Researcher: The surface this antibody Fv covers combines beta strands, adjoining loops and a little helix on a bacterial DUF6883 domain-containing protein.

The target sequence is: MKLPNYEQVIVPQKKITAYLLSLTHPDGKSKAKFFLKFGFTVDNWKIMATAFINHAADHELAKIEPSPFGTRYVIEGELITPDGRNPAVRSVWFIATGDDTPRLVSAYPLE

The starting design is: VH: QITLKESGPTLVKPTQTLTLTCTFSGFSVDVDEMVVSWIRQPPGKALEWLALILKNGKKYNNPSLKSRLTVTKDTSKNQVVLTMTNMDPVDTATYYCARHVNPEGYAYWGQGTLVTVSS VL: DIQMTQSPSSLSTSVGDRVTITCRASQGISRFLAWYQQKPGKAPKLLIYEADELASGVASRFSGSGSGTDFTFTISSLQPEDVATYFCQQFKSTPLTFGQGTKLEIK

Folding the sequences together gives this model.
Amino acid sequence: MKLPNYEQVIVPQKKITAYLLSLTHPDGKSKAKFFLKFGFTVDNWKIMATAFINHAADHELAKIEPSPFGTRYVIEGELITPDGRNPAVRSVWFIATGDDTPRLVSAYPLE
Amino acid sequence: QITLKESGPTLVKPTQTLTLTCTFSGFSVDVDEMVVSWIRQPPGKALEWLALILKNGKKYNNPSLKSRLTVTKDTSKNQVVLTMTNMDPVDTATYYCARHVNPEGYAYWGQGTLVTVSS
Amino acid sequence: DIQMTQSPSSLSTSVGDRVTITCRASQGISRFLAWYQQKPGKAPKLLIYEADELASGVASRFSGSGSGTDFTFTISSLQPEDVATYFCQQFKSTPLTFGQGTKLEIK
Repeated sequence: MKLPNYEQVIVPQKKITAYLLSLTHPDGKSKAKFFLKFGFTVDNWKIMATAFINHAADHELAKIEPSPFGTRYVIEGELITPDGRNPAVRSVWFIATGDDTPRLVSAYPLE
Repeated sequence: QITLKESGPTLVKPTQTLTLTCTFSGFSVDVDEMVVSWIRQPPGKALEWLALILKNGKKYNNPSLKSRLTVTKDTSKNQVVLTMTNMDPVDTATYYCARHVNPEGYAYWGQGTLVTVSS
Repeated sequence: DIQMTQSPSSLSTSVGDRVTITCRASQGISRFLAWYQQKPGKAPKLLIYEADELASGVASRFSGSGSGTDFTFTISSLQPEDVATYFCQQFKSTPLTFGQGTKLEIK
């Protein structure tokens, strides 16, 4: 089973530039160290956005967690990176109640 | 900039119906989900969630107060209205409206309005 | 209904100290937990969401951890402006419920 509406996902720019690739974000710093070493850059954040769009399209759901505000979806699998090493990554998506568009919430390495 | 403001009476007599209005601004109807909740806090006590209304109009009321609560919204006026029937002195509290932002929770709160229920 | 139980109910400590507050859910809530700060006469302020994510504009000395039923909130080095009541809130299921709060003071 795949993320519902995975063809229409949204990867917010600020999630990439201010969080996942931010070495100054207190909760994102360790994630930024990981993703930057695989060739992602803030200046070319759209490459990383495309990588997460493909991550959602290429892999099946690992977990589904409903709530009154929406449903949290977890996807695990290889993330295509600029350097070709393609590490295993967990991406987390959210579909708000009454909406059908998944939005990227977070991502981090599978270790 | 997103703001929320509660308005309505500050003094209500027992048995009367309380009507509170939350007016908000800075929301984009095309982008932002309008999920607004009413939450109260009796003096010196814990917060109590009362009700919420989702973007699609679906409503949830606290079951301990369910028959007393009505929540409605008017997106053209940027307002959410709480009606609470049969007020009692134990309902004396500061009443807040707050906007839930996915996935963050209640990121935006009004300043609150103290409602006193007294003869 | 999901009860949220905080510990301790009050805490007095010194500037620079590490502060730890715990929150326990009566049922599993995954990571659907937020932490708030409330100063007297003010509305609550969101600090932590999804158990461990720092809200926008919040100082890096605040952090959270946990999943399921057991959650921890930490201030790494207490500052004078951190005097407040702190509480958790679950949003896994309705009725949404809050912890009773932890009043934090400076000695």

How do they meet?

Modeller: I use H: and L: for the antibody's heavy and light chains, each numbered sequentially, and no prefix for the target. The aromatic loop residue F69 sits among H:V35, H:L52, H:H100, L:F91 and L:L96, while the light chain also reaches E65, R72 and Y19. All structures and binding effects here are computed, and only experiments could confirm them.

Researcher: H:N102 in CDR-H3 rests against F94 on a target strand. How should H:N102L rank against the start?

Modeller: Below it in predicted binding. The mutant has no reliable placement on the target, so its contacts are unknown. Leucine generally suits aromatic neighbours, but may be too bulky here.

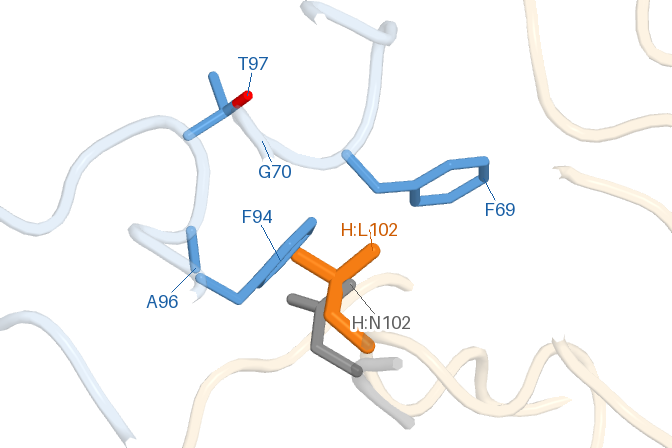
H:N102L overlaid on the earlier pose near F69 and F94, with the old side chain gray, the new one orange and target residues blue. Each close-up shows one of several predicted models, with close polar atoms joined by dashes; the text counts only contacts that most of the models share.

Researcher: H:E33 in CDR-H1 grazes A96, L:F32 in CDR-L1 lies against E65, S67 and R72, and L:K92 in CDR-L3 hydrogen-bonds to the P66 backbone. Would H:E33Y + L:F32L + L:K92H be an upgrade?

Modeller: No, a predicted downgrade, with an uncertain binding geometry. Losing the broad ring or the backbone bond could matter, but the mutations cannot be judged separately.

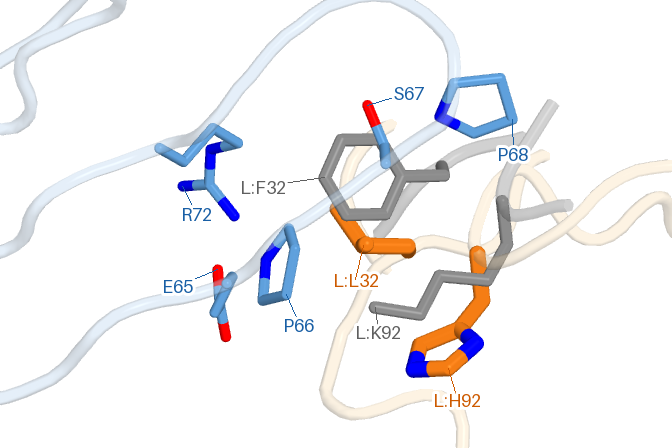
L:F32L + L:K92H beside E65, P66, S67 and R72.

Researcher: Is H:D30S + H:V101A + L:E53M neutral? The heavy positions, in CDR-H1 and CDR-H3, make no lasting contact. L:E53 in CDR-L2 hydrogen-bonds to Y19 and lies near the similarly negative D27.

Modeller: No, it is modelled as detrimental. Methionine would remove both the charge repulsion and the hydrogen bond, but without a dependable structure the cause stays open.

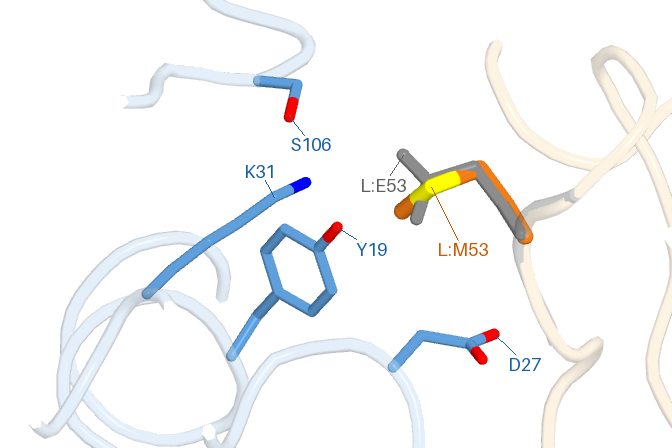
L:E53M overlaid on the earlier pose near Y19 and D27.

Researcher: L:S30 in CDR-L1 hydrogen-bonds to E65. What affinity change is expected for L:S30N?

Modeller: A predicted decrease, with the contacts unresolved. Asparagine can also donate a hydrogen bond, so serine's shorter reach may be what suits E65.

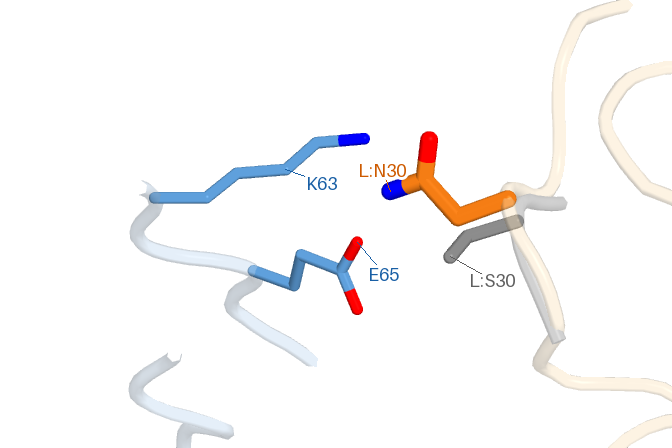
L:S30N beside K63 and E65.

Researcher: H:H100 in CDR-H3 touches F69. Where does H:H100I rank?

Modeller: Below the start in the predictions, and without a trustworthy pose. A flat histidine ring plausibly meets F69 better than branched isoleucine does.

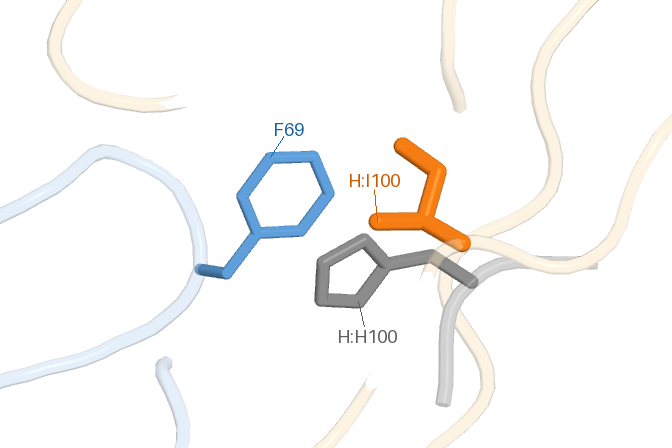
H:H100I overlaid on the earlier pose beside F69.

Researcher: H:L54 in CDR-H2 contacts T97, and L:F91 in CDR-L3 contacts F69. Suppose someone swaps in H:L54V + L:F91L. Is that an upgrade?

Modeller: No, a computed downgrade. Its placement is unclear, though shrinking both side chains may leave gaps against these target loops.

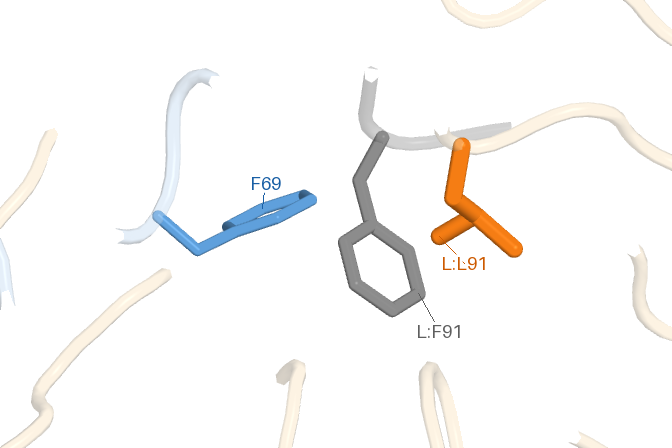
L:F91L beside F69.

Researcher: Is H:N102M, replacing the CDR-H3 asparagine against F94, neutral for binding?

Modeller: No, it is predicted to be detrimental, again with no settled geometry. Together with leucine, this suggests that larger hydrophobic side chains fit poorly here, even flexible ones.

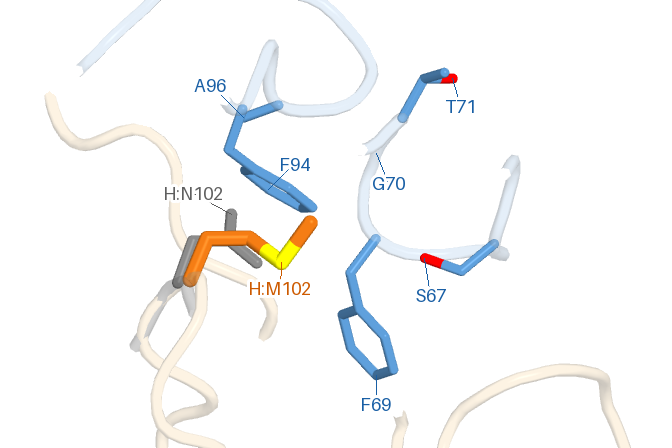
H:N102M overlaid on the earlier pose near F69, F94 and A96.

Researcher: H:P103 in CDR-H3 has no persistent target contact, while L:K92 bonds to the P66 backbone. What should H:P103Y + L:K92I do to affinity?

Modeller: Lower it, by prediction, so the start remains the best design so far. The new contacts are uncertain. Isoleucine's side chain cannot make that hydrogen bond, and tyrosine might crowd the interface.

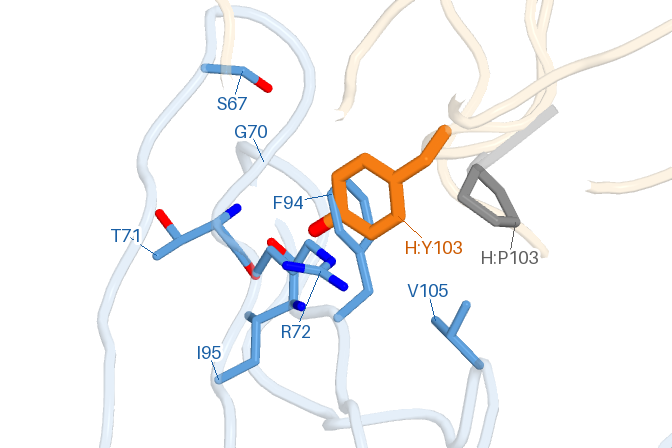
H:P103Y overlaid on the earlier pose near R72, F94 and V105.

Researcher: How does H:N102P + L:E53I rank? It replaces the asparagine against F94 and the glutamate that bonds to Y19 near D27.

Modeller: Above the start in predicted binding, and both mutations carry forward. H:P102 touches F69 and F94, while L:I53 nestles against Y19 and V105. Elsewhere, L:R31 gains a hydrogen bond to Y108, L:Y49 gains one to K15, and L:E50 meets V105. Trading repulsion from D27 for hydrophobic contact may seat the light chain better, although proline could contribute too.

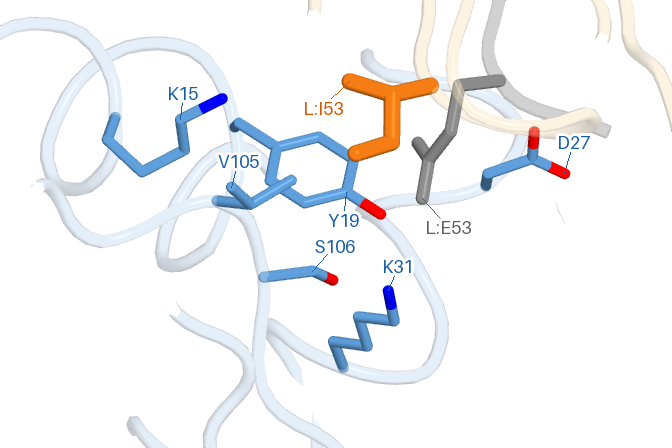
L:E53I among Y19, D27 and V105.

Researcher: H:V29 and H:V31 in CDR-H1 have no consistent contact with the target. Would adding H:V29L + H:V31I be an upgrade?

Modeller: No, a modelled downgrade. Neither replacement engages the target steadily either, so the contacts do not explain it.

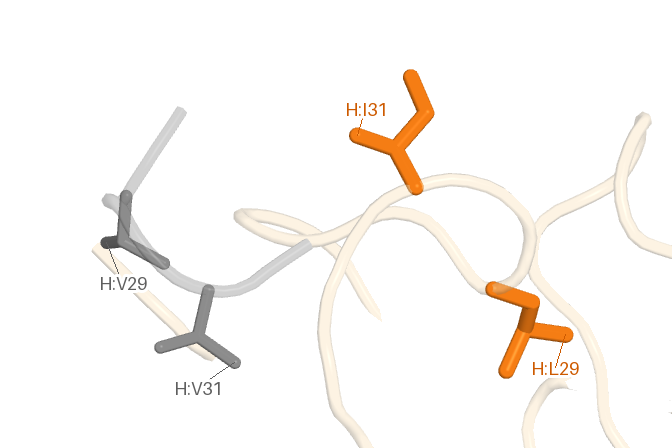
H:V29L + H:V31I, with the old binder overlaid on the new pose and no target residue close enough to draw.

Researcher: H:H100 and L:F91 both border F69, and L:I53 lies against Y19 and V105. Is H:H100F + L:I53M + L:F91L neutral?

Modeller: No, it is predicted to be strongly detrimental, and no convincing pose emerges. All the replacements are hydrophobic, which suggests that shape or polarity also matters, but no single mutation can be blamed.

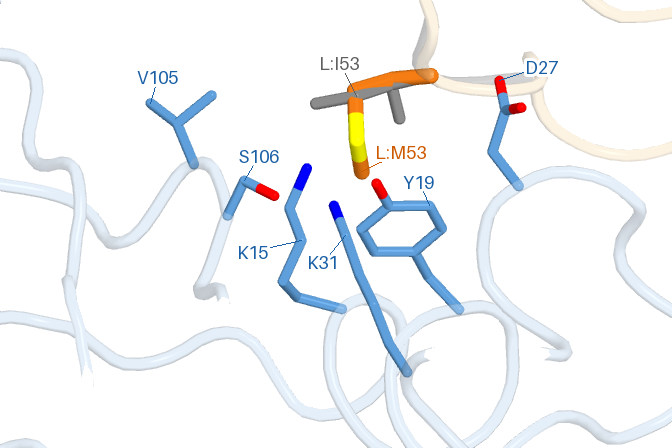
L:I53M overlaid on the earlier pose near Y19 and V105.

Researcher: In the best design so far, H:L54 touches F69 and T97, H:P102 touches F69 and F94, and H:P103 touches F94 and V105. What affinity change is expected for H:L54H + H:P102N + H:P103G?

Modeller: A predicted increase, and all three carry forward. H:H54 keeps leucine's contacts and adds a hydrogen bond to the P68 backbone. The restored H:N102 meets R103, H:G103 only brushes F94, and H:Y106 joins the group around F69. The added bond may help, as may a CDR-H3 freed of these rigid prolines, but their shares are unknown.

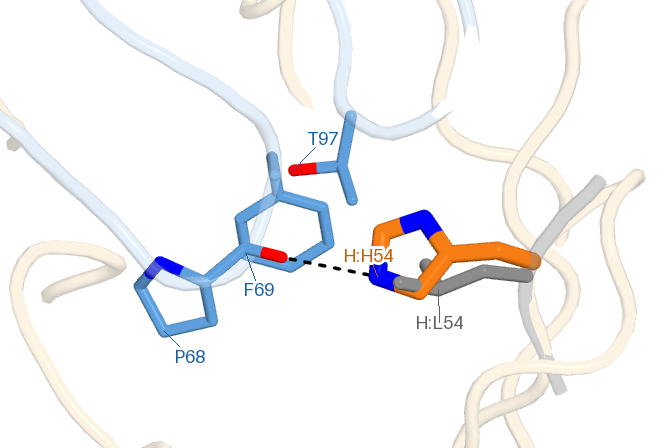
H:L54H beside P68, F69 and T97.

Researcher: L:F91E puts an acid in place of the CDR-L3 ring against F69. How does it rank against the best design so far?

Modeller: Far above it in predicted binding, so it is kept. Glutamate still lies against F69, presumably through its methylene groups. The gain belongs to this mutation alone, yet that unchanged contact does not explain it. A negative charge might suit a surface bearing R72, though no salt bridge from L:E91 is modelled.

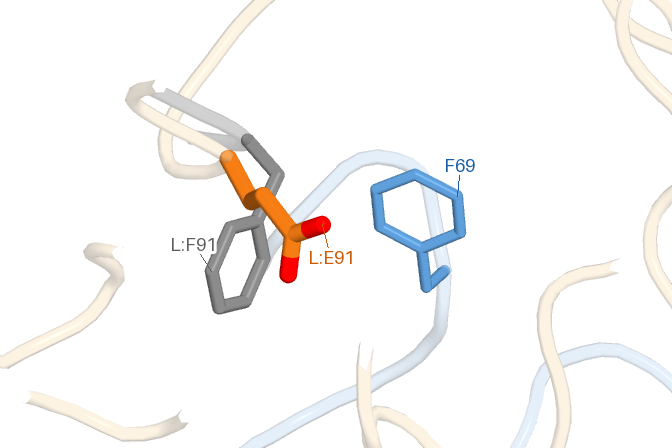
L:F91E beside F69.

Researcher: H:V35 in CDR-H1 touches F69, L:F32 covers E65, S67 and R72, and L:I53 meets Y19 and V105. Suppose H:V35L + L:F32L + L:I53L goes in. Is that an upgrade?

Modeller: No, a large predicted downgrade, leaving the pose in doubt. Leucine lengthens the first side chain, removes the second's ring and shifts the third's branch point. Any of these could spoil a close fit.

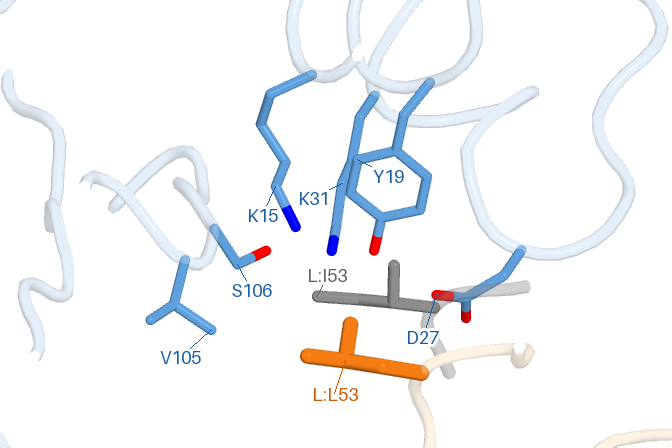
L:I53L near Y19, K31 and V105.

Researcher: H:V35 contacts F69, H:H54 bonds to P68 while touching F69 and T97, and H:N102 meets R103. Is H:V35D + H:H54L + H:N102P neutral?

Modeller: Yes, about neutral in the predictions, and it is not carried forward. H:D35 only skims F69, H:L54 retains F69 and T97 without the backbone bond, and H:P102 meets A96. H:K55 gains contact with G98, while H:E33 leaves A96, H:Y106 leaves F69, and H:E104 loses its salt bridge to K15. The mutations may offset each other, but the contacts do not show why these losses are tolerated.

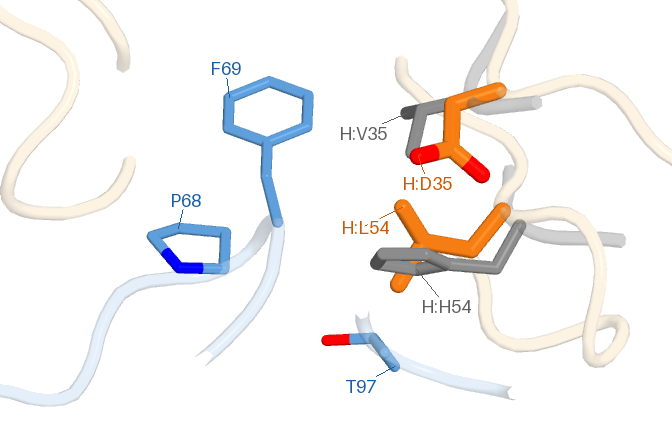
H:H54L + H:V35D near P68, F69 and T97.

Researcher: L:I53N changes only the CDR-L2 isoleucine against Y19 and V105. What is the expected effect on affinity?

Modeller: A large computed decrease. Asparagine makes only glancing contact with Y19, K31, V105, S106 and Y108. L:E50 also loses V105, and L:D52 loses its hydrogen bond to Y19. Isoleucine's hydrophobic bulk probably fills this patch and steadies its neighbours in a way the polar amide cannot.

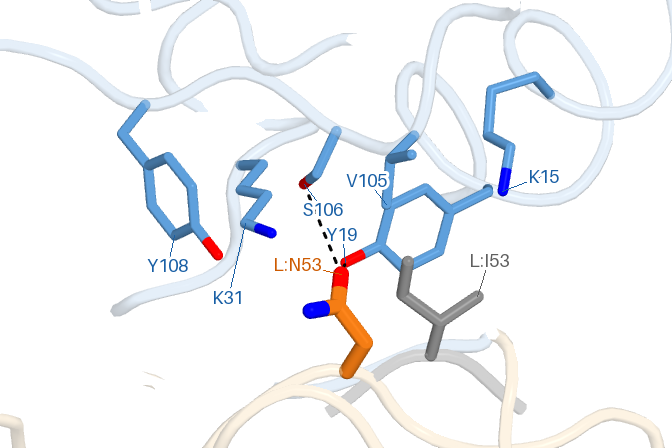
L:I53N among Y19, K31, V105, S106 and Y108.

Researcher: H:V35 and the CDR-H3 residue H:Y106 both touch F69, while L:S30 bonds to E65. Where does H:V35Y + H:Y106M + L:S30K rank?

Modeller: Far below the best design so far in predicted binding, with no reliable arrangement on the target. Tyrosine may crowd F69, methionine removes a ring beside it, and lysine may be too long to copy serine's bond despite its complementary charge. Their effects cannot be separated.

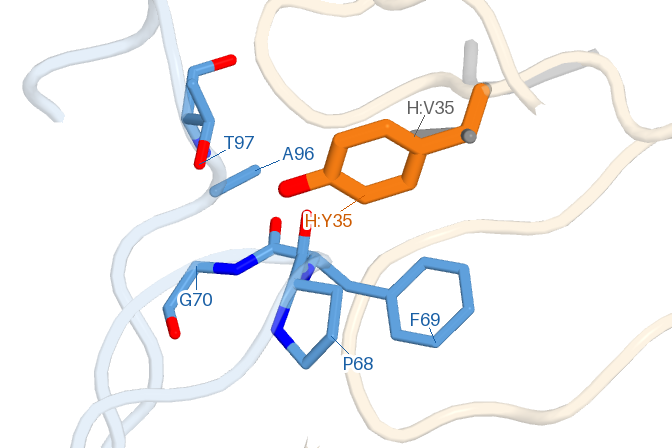
H:V35Y overlaid on the earlier pose near P68, F69 and T97.

Researcher: Which design comes out best overall?

Modeller: The one carrying H:L54H + H:P103G + L:E53I + L:F91E. It is predicted to bind far better than the start, and its interface is modelled with confidence.

Its sequence is: VH: QITLKESGPTLVKPTQTLTLTCTFSGFSVDVDEMVVSWIRQPPGKALEWLALIHKNGKKYNNPSLKSRLTVTKDTSKNQVVLTMTNMDPVDTATYYCARHVNGEGYAYWGQGTLVTVSS VL: DIQMTQSPSSLSTSVGDRVTITCRASQGISRFLAWYQQKPGKAPKLLIYEADILASGVASRFSGSGSGTDFTFTISSLQPEDVATYFCQQEKSTPLTFGQGTKLEIK

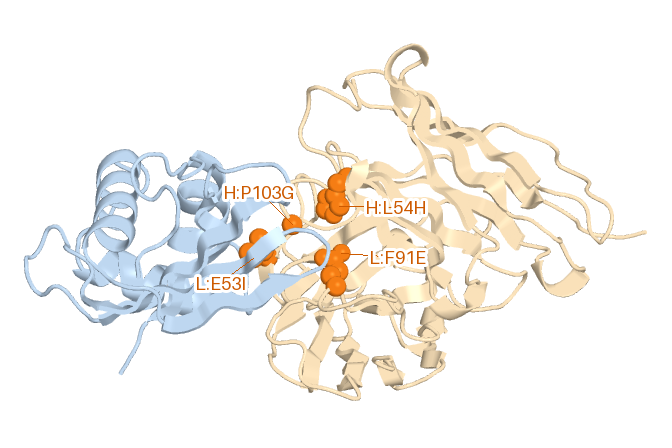
The whole final complex, with the target pale blue, the binder pale orange and side chains that differ from the start as orange spheres.

Researcher: What does this target want from a binder?

Modeller: The predictions favor enclosing F69 with H:V35, H:L52, H:H54, H:H100, H:Y106, L:E91 and L:L96, a lining that is partly polar. Single mutations support glutamate over phenylalanine at L:91 and histidine over isoleucine at H:100. The Y19 and V105 patch instead favors hydrophobic isoleucine at L:53, strongly so over asparagine.

Around these sites, the favored design hydrogen-bonds to E65 through the short L:S30, to the P66 and P68 backbones through L:K92 and H:H54, and to Y108 through L:R31. It keeps the L:F32 ring against E65, S67 and R72, and pairs the acids H:E104, L:E50 and L:D52 with K15, R72 and K31 respectively. Histidine at H:54 and glycine at H:103 have support only in combination.

The predictions argue against larger hydrophobic residues at H:102, lengthening L:S30, and assuming that one hydrophobic side chain can stand in for another around F69 or Y19.